# A helical minibinder against a PTS EIIA domain

The target is a PTS EIIA type-2 domain-containing protein from unclassified Candidatus Omnitrophota: MQARLSDFFKKDFCSLDLKAATKEGAIREIAALLSKSGKLKDNERFVSDLLGKWRHNPGCFDKKTAIAHSLSESVDGLVAGFGRSKNGIDFNAPDCEKANLVFLIGANPRDLDIYLVMLAKLSKLLSEEFFRRELSSAVTHSEIISIIKRFEVR

The starting binder has 68 residues: RRRRFRDFHEAFFKFAKEFARVLDRMERDKDGDDDDEREIERFRRRFRRLYFEFDREAEEEEREEERR

The binder's two helices meet a target helix running from Leu112 to Lys124, with nonpolar side chains between charged ones. They also reach target Lys53 to Phe61, the strand residues His69 and Leu71, and Gln2 near the target's N-terminus.

All structures and binding outcomes here are computed predictions, not measurements. Each design edits the current lead, the best binder so far. Residues belong to the binder unless marked as the target's.

## Facing target Phe61 and Lys53

The first edit is Phe13 to Asp, removing a ring that rests against target Phe61 and Ile67. With Asp in place, predicted binding is stronger, and this design becomes the current lead. Asp13 only grazes target Phe61, but Phe15 now meets target Leu116, and Leu23 engages target Gln2. Removing the ring may let helix 1 settle better.

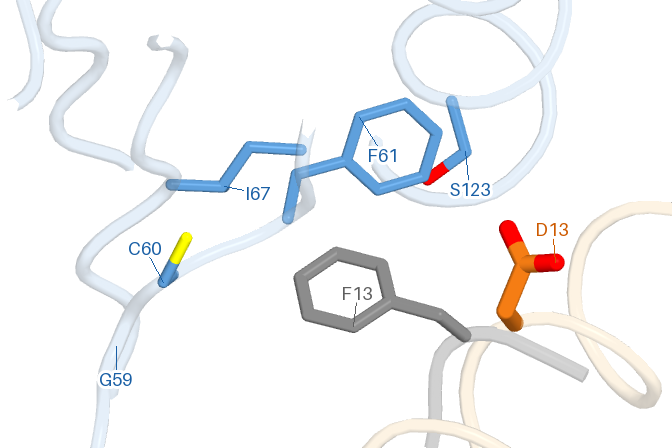
Phe13 to Asp, with the old side chain gray, the new one orange and target residues, including Phe61 and Ile67, blue. In every panel, a dashed line is a polar contact in that particular model; the text follows the consensus of the predictions, so the two can differ.

The next design combines Arg2 to Leu, Asp13 to Gln and Arg21 to Lys; neither arginine has a steady target contact. The modelled effect is favorable, and all three carry forward. Gln13 brushes target Asp62, while the others remain free. Removing a negative charge near that aspartate may help, though no edit is isolated.

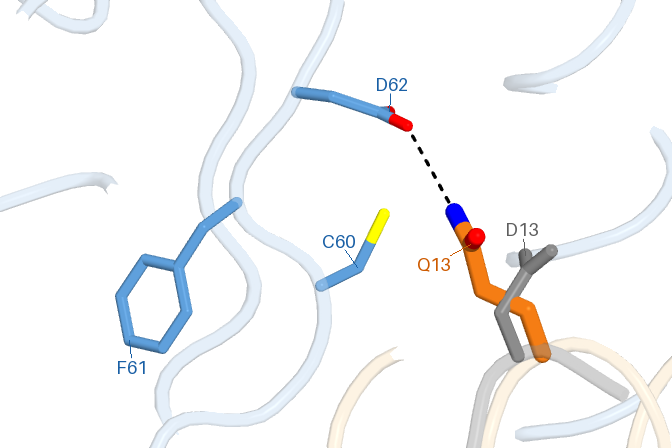
Asp13 to Gln beside target Cys60, Phe61 and Asp62.

Tyr51 to Asn replaces a ring lying against target Lys53. This variant is predicted to bind better and is kept. Asn51 hydrogen-bonds to the lysine, suggesting that a compact polar partner suits it better than aromatic packing.

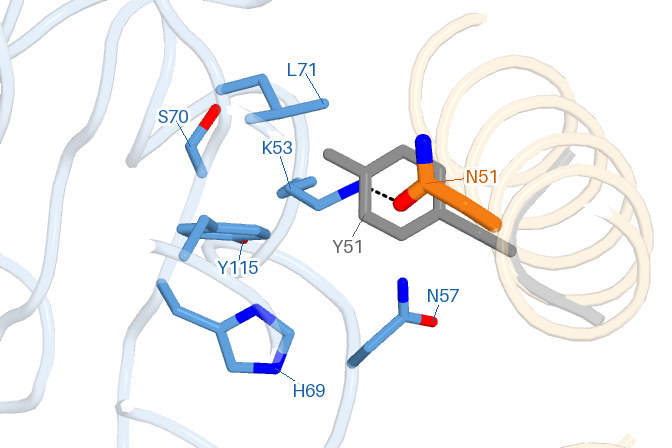
Tyr51 to Asn near target Lys53, His69 and Leu71.

## The target helix and the His56 rim

Ala16 to Thr comes with Leu23 to Tyr. Ala16 skims target Ala120 and Ser123; Leu23 lies against target Val117 and Gln2, its backbone hydrogen-bonding to the latter. As a result of the pair, much predicted affinity is lost, and the current lead stands. Thr16 meets target Ala120, but Tyr23 retains only target Val117, and Ala20 leaves target Lys124. The added bulk may displace helix 1.

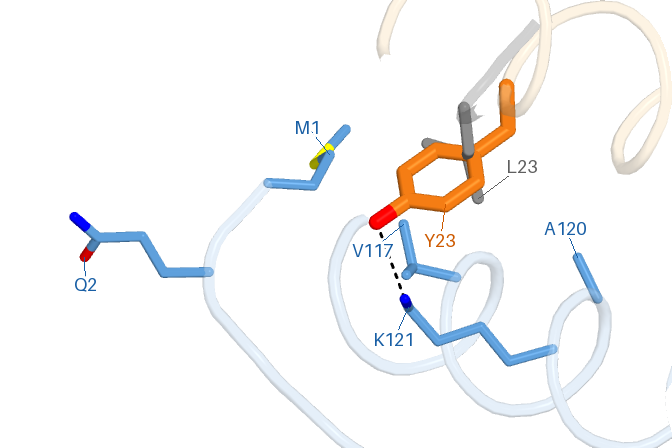
Leu23 to Tyr near target Gln2, Val117 and Ala120.

Phe15 to Met is paired with Glu62 to Arg. Phe15 touches target Leu116, while Glu62 forms a salt bridge with target Arg55 and a hydrogen bond with target His56. With both edits in place, computed binding is weaker, so neither is kept. Neither new residue holds a steady contact. Lost nonpolar packing and charge reversal beside an arginine could each contribute.

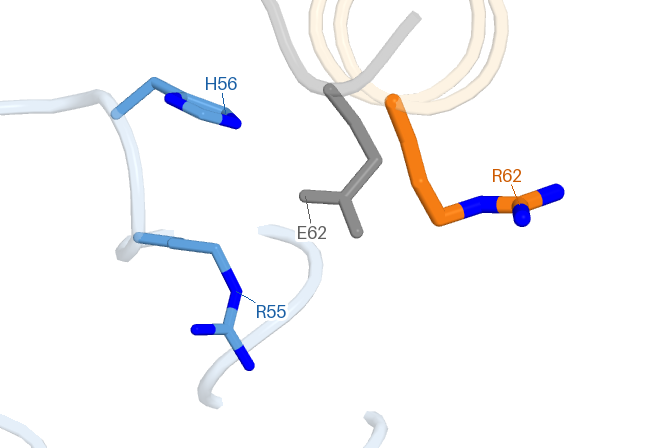
Glu62 to Arg beside target Arg55 and His56.

Phe12 to Val, Phe19 to Tyr and Leu23 to Met come together. Phe12 touches target Leu119, Phe19 covers target Leu116, Val117 and Ala120, and Leu23 adjoins target Gln2 and Val117. The predicted effect is strongly detrimental, and the design is dropped. The binder cannot be placed reliably, so its contacts are unknown; reshaping three nonpolar contacts at once may spoil the fit.

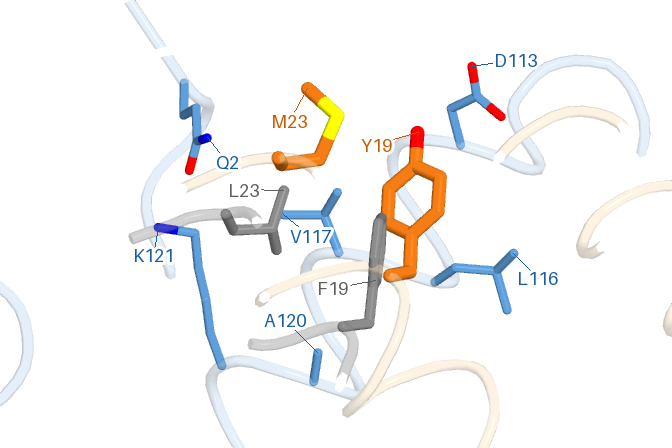
Phe19 to Tyr and Leu23 to Met near target Leu116, Val117 and Ala120.

## Around the binder's turn and along helix 1

Asp36 to Leu changes a residue with no steady target partner. This variant is predicted to bind far worse and is set aside. Leu36 also lacks a partner, and Ile40 gains contact with target Asp113, so the contacts do not explain the result. Aspartate often stabilizes the start of a helix, which might matter here.

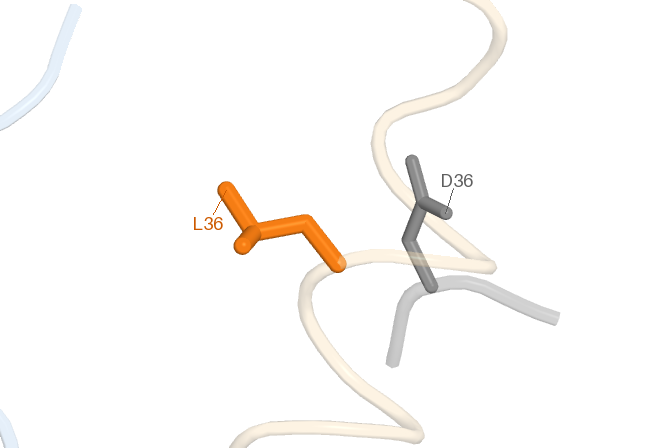
Asp36 to Leu, with no target residue close enough to draw.

Leu23 to Arg and Glu27 to Pro replace two residues that touch target Gln2. Modelled affinity falls sharply as a result, and neither edit stays. Arg23 only grazes target Asp113 and Val117, and Pro27 has no stable contact. Ala20 loses target Ala120 and Lys124, while Ala16 replaces Phe19 against target Ala120. A charge near nonpolar surface and a helix-breaking proline may both shift the binder.

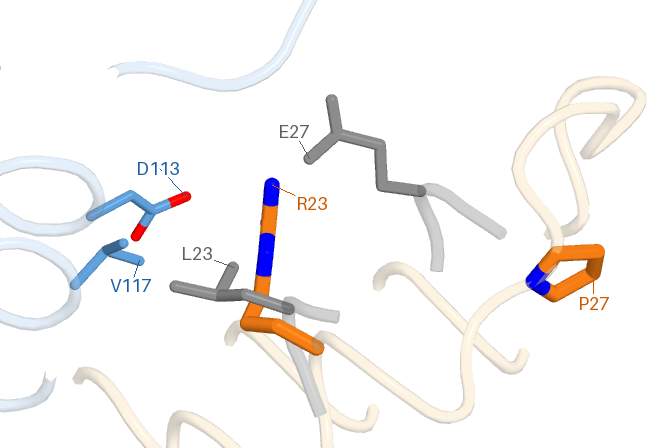
Leu23 to Arg and Glu27 to Pro near target Asp113 and Val117, with the old binder overlaid on the new pose.

Another design makes Leu2 to Met, Ala20 to Glu and Glu65 to Arg. Leu2 skims target Pro58, Ala20 meets target Ala120 and Lys124, and Glu65 touches target His56. With these in place, expected binding is far weaker, leaving the current lead unchanged. Met2 brushes target His56, and Arg65 hydrogen-bonds to it. Glu20 takes over Asp24's salt bridge to target Lys124. Burying a carboxylate against target Ala120 may be costly, but the edits cannot be separated.

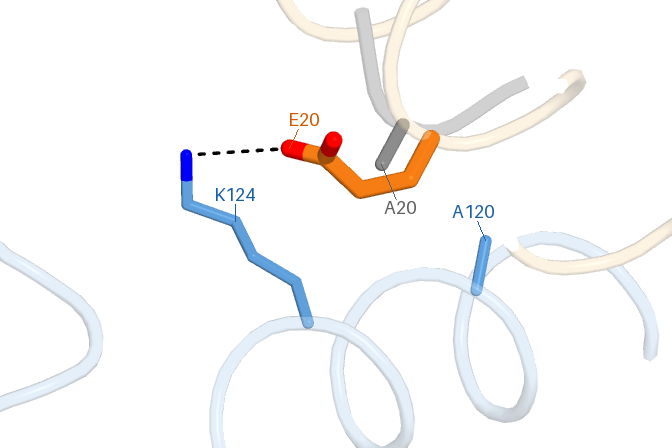
Ala20 to Glu beside target Ala120 and Lys124.

Arg6 to Lys, Leu23 to Trp and Glu61 to Ile follow. Arg6 has no steady partner, Leu23 spans target Gln2 and Val117, and Glu61 touches target His56. The computed effect is severely detrimental, and none is retained. Lys6 and Ile61 behave like their predecessors, but Trp23 trades target Gln2 for target Met1, and Ala20 loses its packing. The large indole may push helix 1 away.

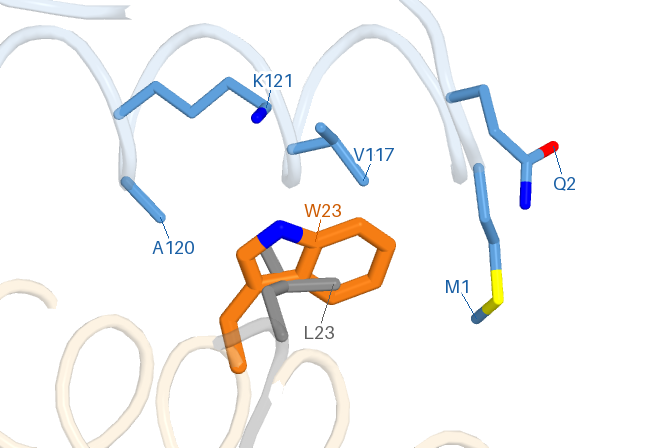
Leu23 to Trp near target Met1, Gln2 and Val117.

## The binder's aromatic face

Phe19 to Leu and Phe54 to Val replace two rings, the first on target Leu116, Val117 and Ala120, the second on target Lys53, Trp54 and Asn57. This variant is predicted to bind better and becomes the current lead. Leu19 keeps target Leu116 and Ala120, Val54 lightly touches target Lys53 and Asn57, and His9 gains target Cys60. Smaller nonpolar residues may seat the helices better, though either edit could be responsible.

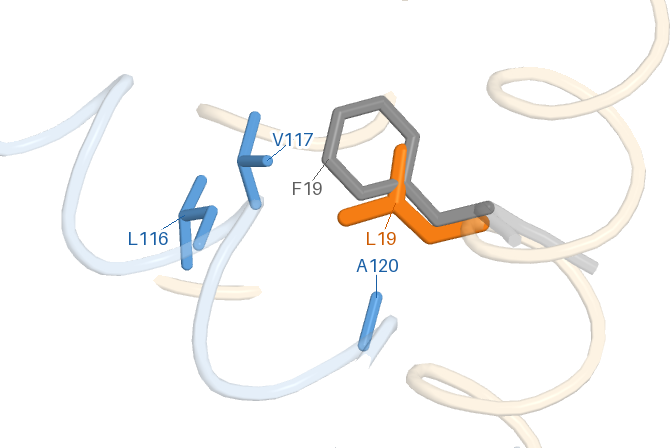
Phe19 to Leu beside target Leu116, Val117 and Ala120.

Phe5 to Trp accompanies Leu23 to Asn. Phe5 lies along target His56, Asn57 and Pro58, and Leu23 still meets target Gln2 and Val117. The pair costs much predicted affinity and is discarded. Trp5 loses target His56 and Asn23 loses target Gln2, although Glu27 picks up target Met1. A polar amide is probably a poor substitute for leucine here.

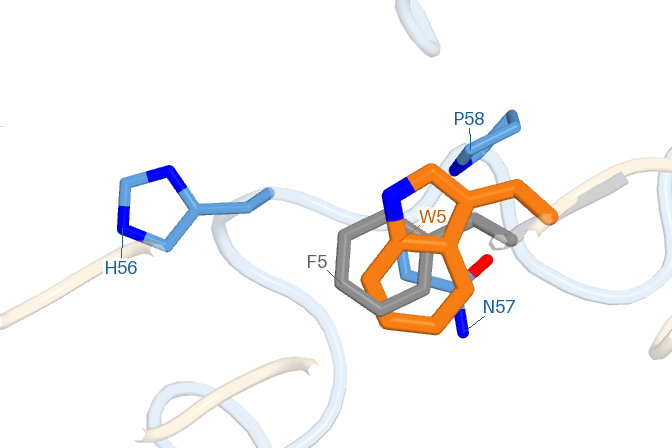
Phe5 to Trp beside target His56, Asn57 and Pro58.

Phe12 to Tyr joins Val54 to Ala. Phe12 sits among target Cys60, His69 and Leu119, while Val54 skims target Lys53 and Asn57. With both in place, modelled binding is weaker, and the current lead stays. Tyr12 keeps target His69 and hydrogen-bonds to target Lys53 but gives up its other packing. Ala54 grazes only target Asn57, and Glu62 loses its hydrogen bond to target His56. The new bond may not repay these losses.

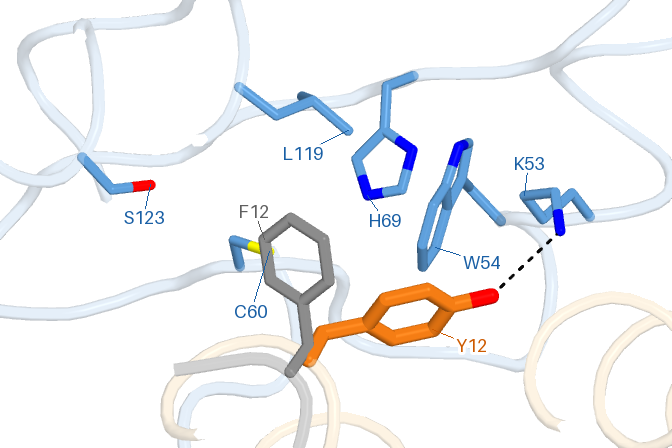
Phe12 to Tyr among target Lys53, Cys60, His69 and Leu119.

Met26 to Tyr is combined with Phe47 to Leu. Met26 hardly reaches target Gln2, whereas Phe47 nestles against target Leu112, Tyr115 and Leu116. The predicted effect is strongly detrimental, and both are dropped. No dependable binding arrangement emerges. Leucine may underfill this patch, but Tyr26 could also be responsible.

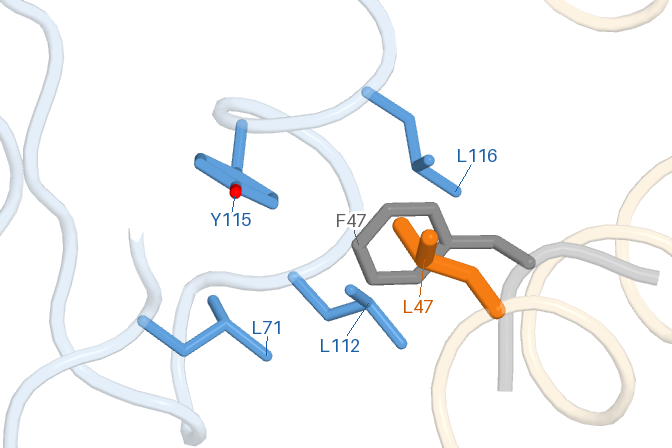
Phe47 to Leu near target Leu112, Tyr115 and Leu116.

Phe5 to Tyr, Leu23 to Tyr and Asp55 to Gln alter, respectively, packing along target His56 to Pro58, contact with target Gln2 and Val117, and a salt bridge to target Lys53. This variant is expected to bind far worse and is not kept. Its placement is too uncertain to assign contacts. Extra bulk at position 23 and the missing charge are both plausible causes.

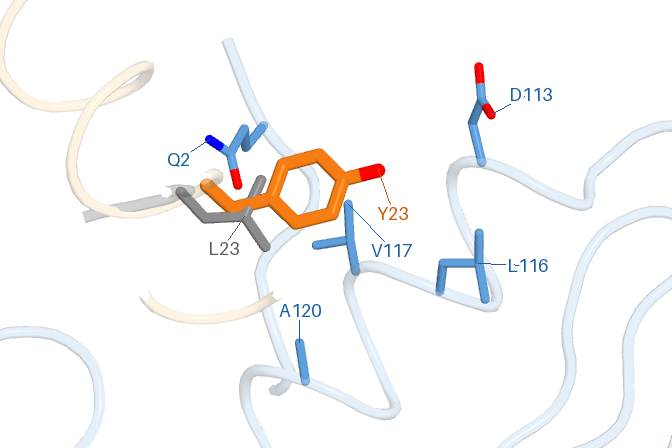
Leu23 to Tyr near target Gln2, Leu116 and Val117.

## The edges at target His56 and Lys124

Val54 to Gly and Glu61 to Met change a light contact with target Lys53 and Asn57 and a firmer one with target His56. As a result, computed affinity is lost, and the current lead holds. Gly54 skims target Asn57 and Met61 keeps target His56, but Glu62 loses its polar bonds to target Arg55 and His56. Glycine may loosen helix 2.

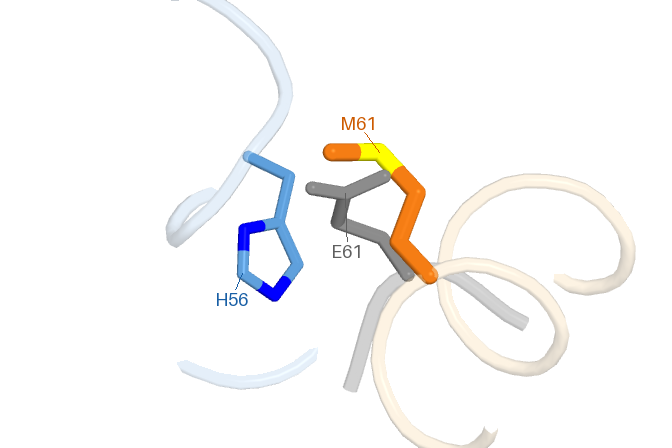
Glu61 to Met beside target His56.

Arg1 to Asn comes with Ala20 to Trp. Arg1 has no steady partner, and Ala20 touches target Ala120 and Lys124. With these edits in place, predicted binding is stronger, and both are kept. Asn1 remains free, while Trp20 extends the contact to target Lys121. Its ring plausibly covers the lysines' hydrocarbon stems, though the edit is not tested alone. Asp24 loses its salt bridge, as it does with Glu20, so that loss alone is unlikely to decide either outcome.

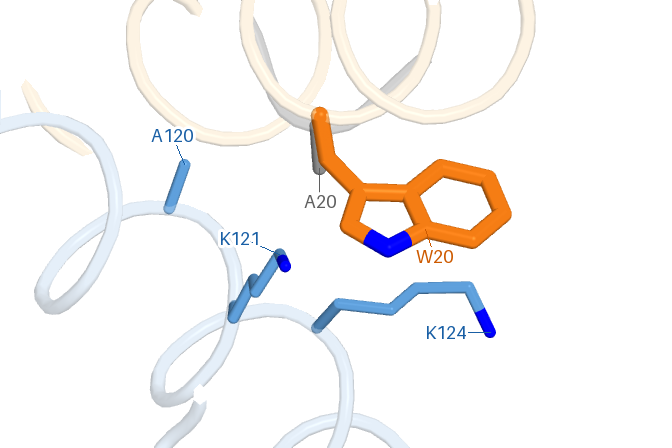
Ala20 to Trp beside target Ala120, Lys121 and Lys124.

## The whole interface

This last design is the best overall, predicted to bind far better than the start. It carries Asn1, Leu2, Gln13, Leu19, Trp20, Lys21, Asn51 and Val54: NLRRFRDFHEAFQKFAKELWKVLDRMERDKDGDDDDEREIERFRRRFRRLNFEVDREAEEEEREEERR

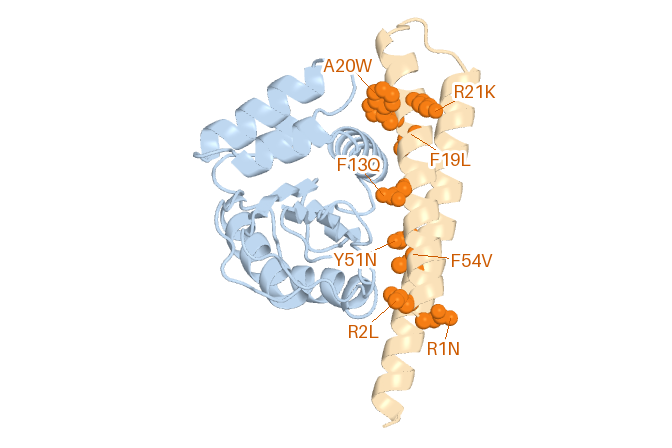
The final complex, with the target pale blue, the binder pale orange and side chains that differ from the start as orange spheres.

The predictions favor a nonpolar face against the target helix: Phe12 on target Leu119, Phe15, Leu19 and Phe47 around target Leu116, Leu23 on target Val117 and Gln2, and Trp20 over target Ala120 and the neighboring lysines. Phe5 covers the target loop at His56 to Pro58. Basic target residues are best matched by polar or acidic partners, with Asn51 and Asp55 at target Lys53, and Glu62 at target Arg55 and His56. Position 13 fares better with a polar side chain than with phenylalanine.

The predictions disfavor leucine at position 36, despite its lack of target contact. On the less certain evidence of combined edits, they also disfavor replacing Leu23, changing the phenylalanines at 5, 12, 15 and 47, placing an acid at 20, reversing the charge at 62, and shrinking position 54 below valine.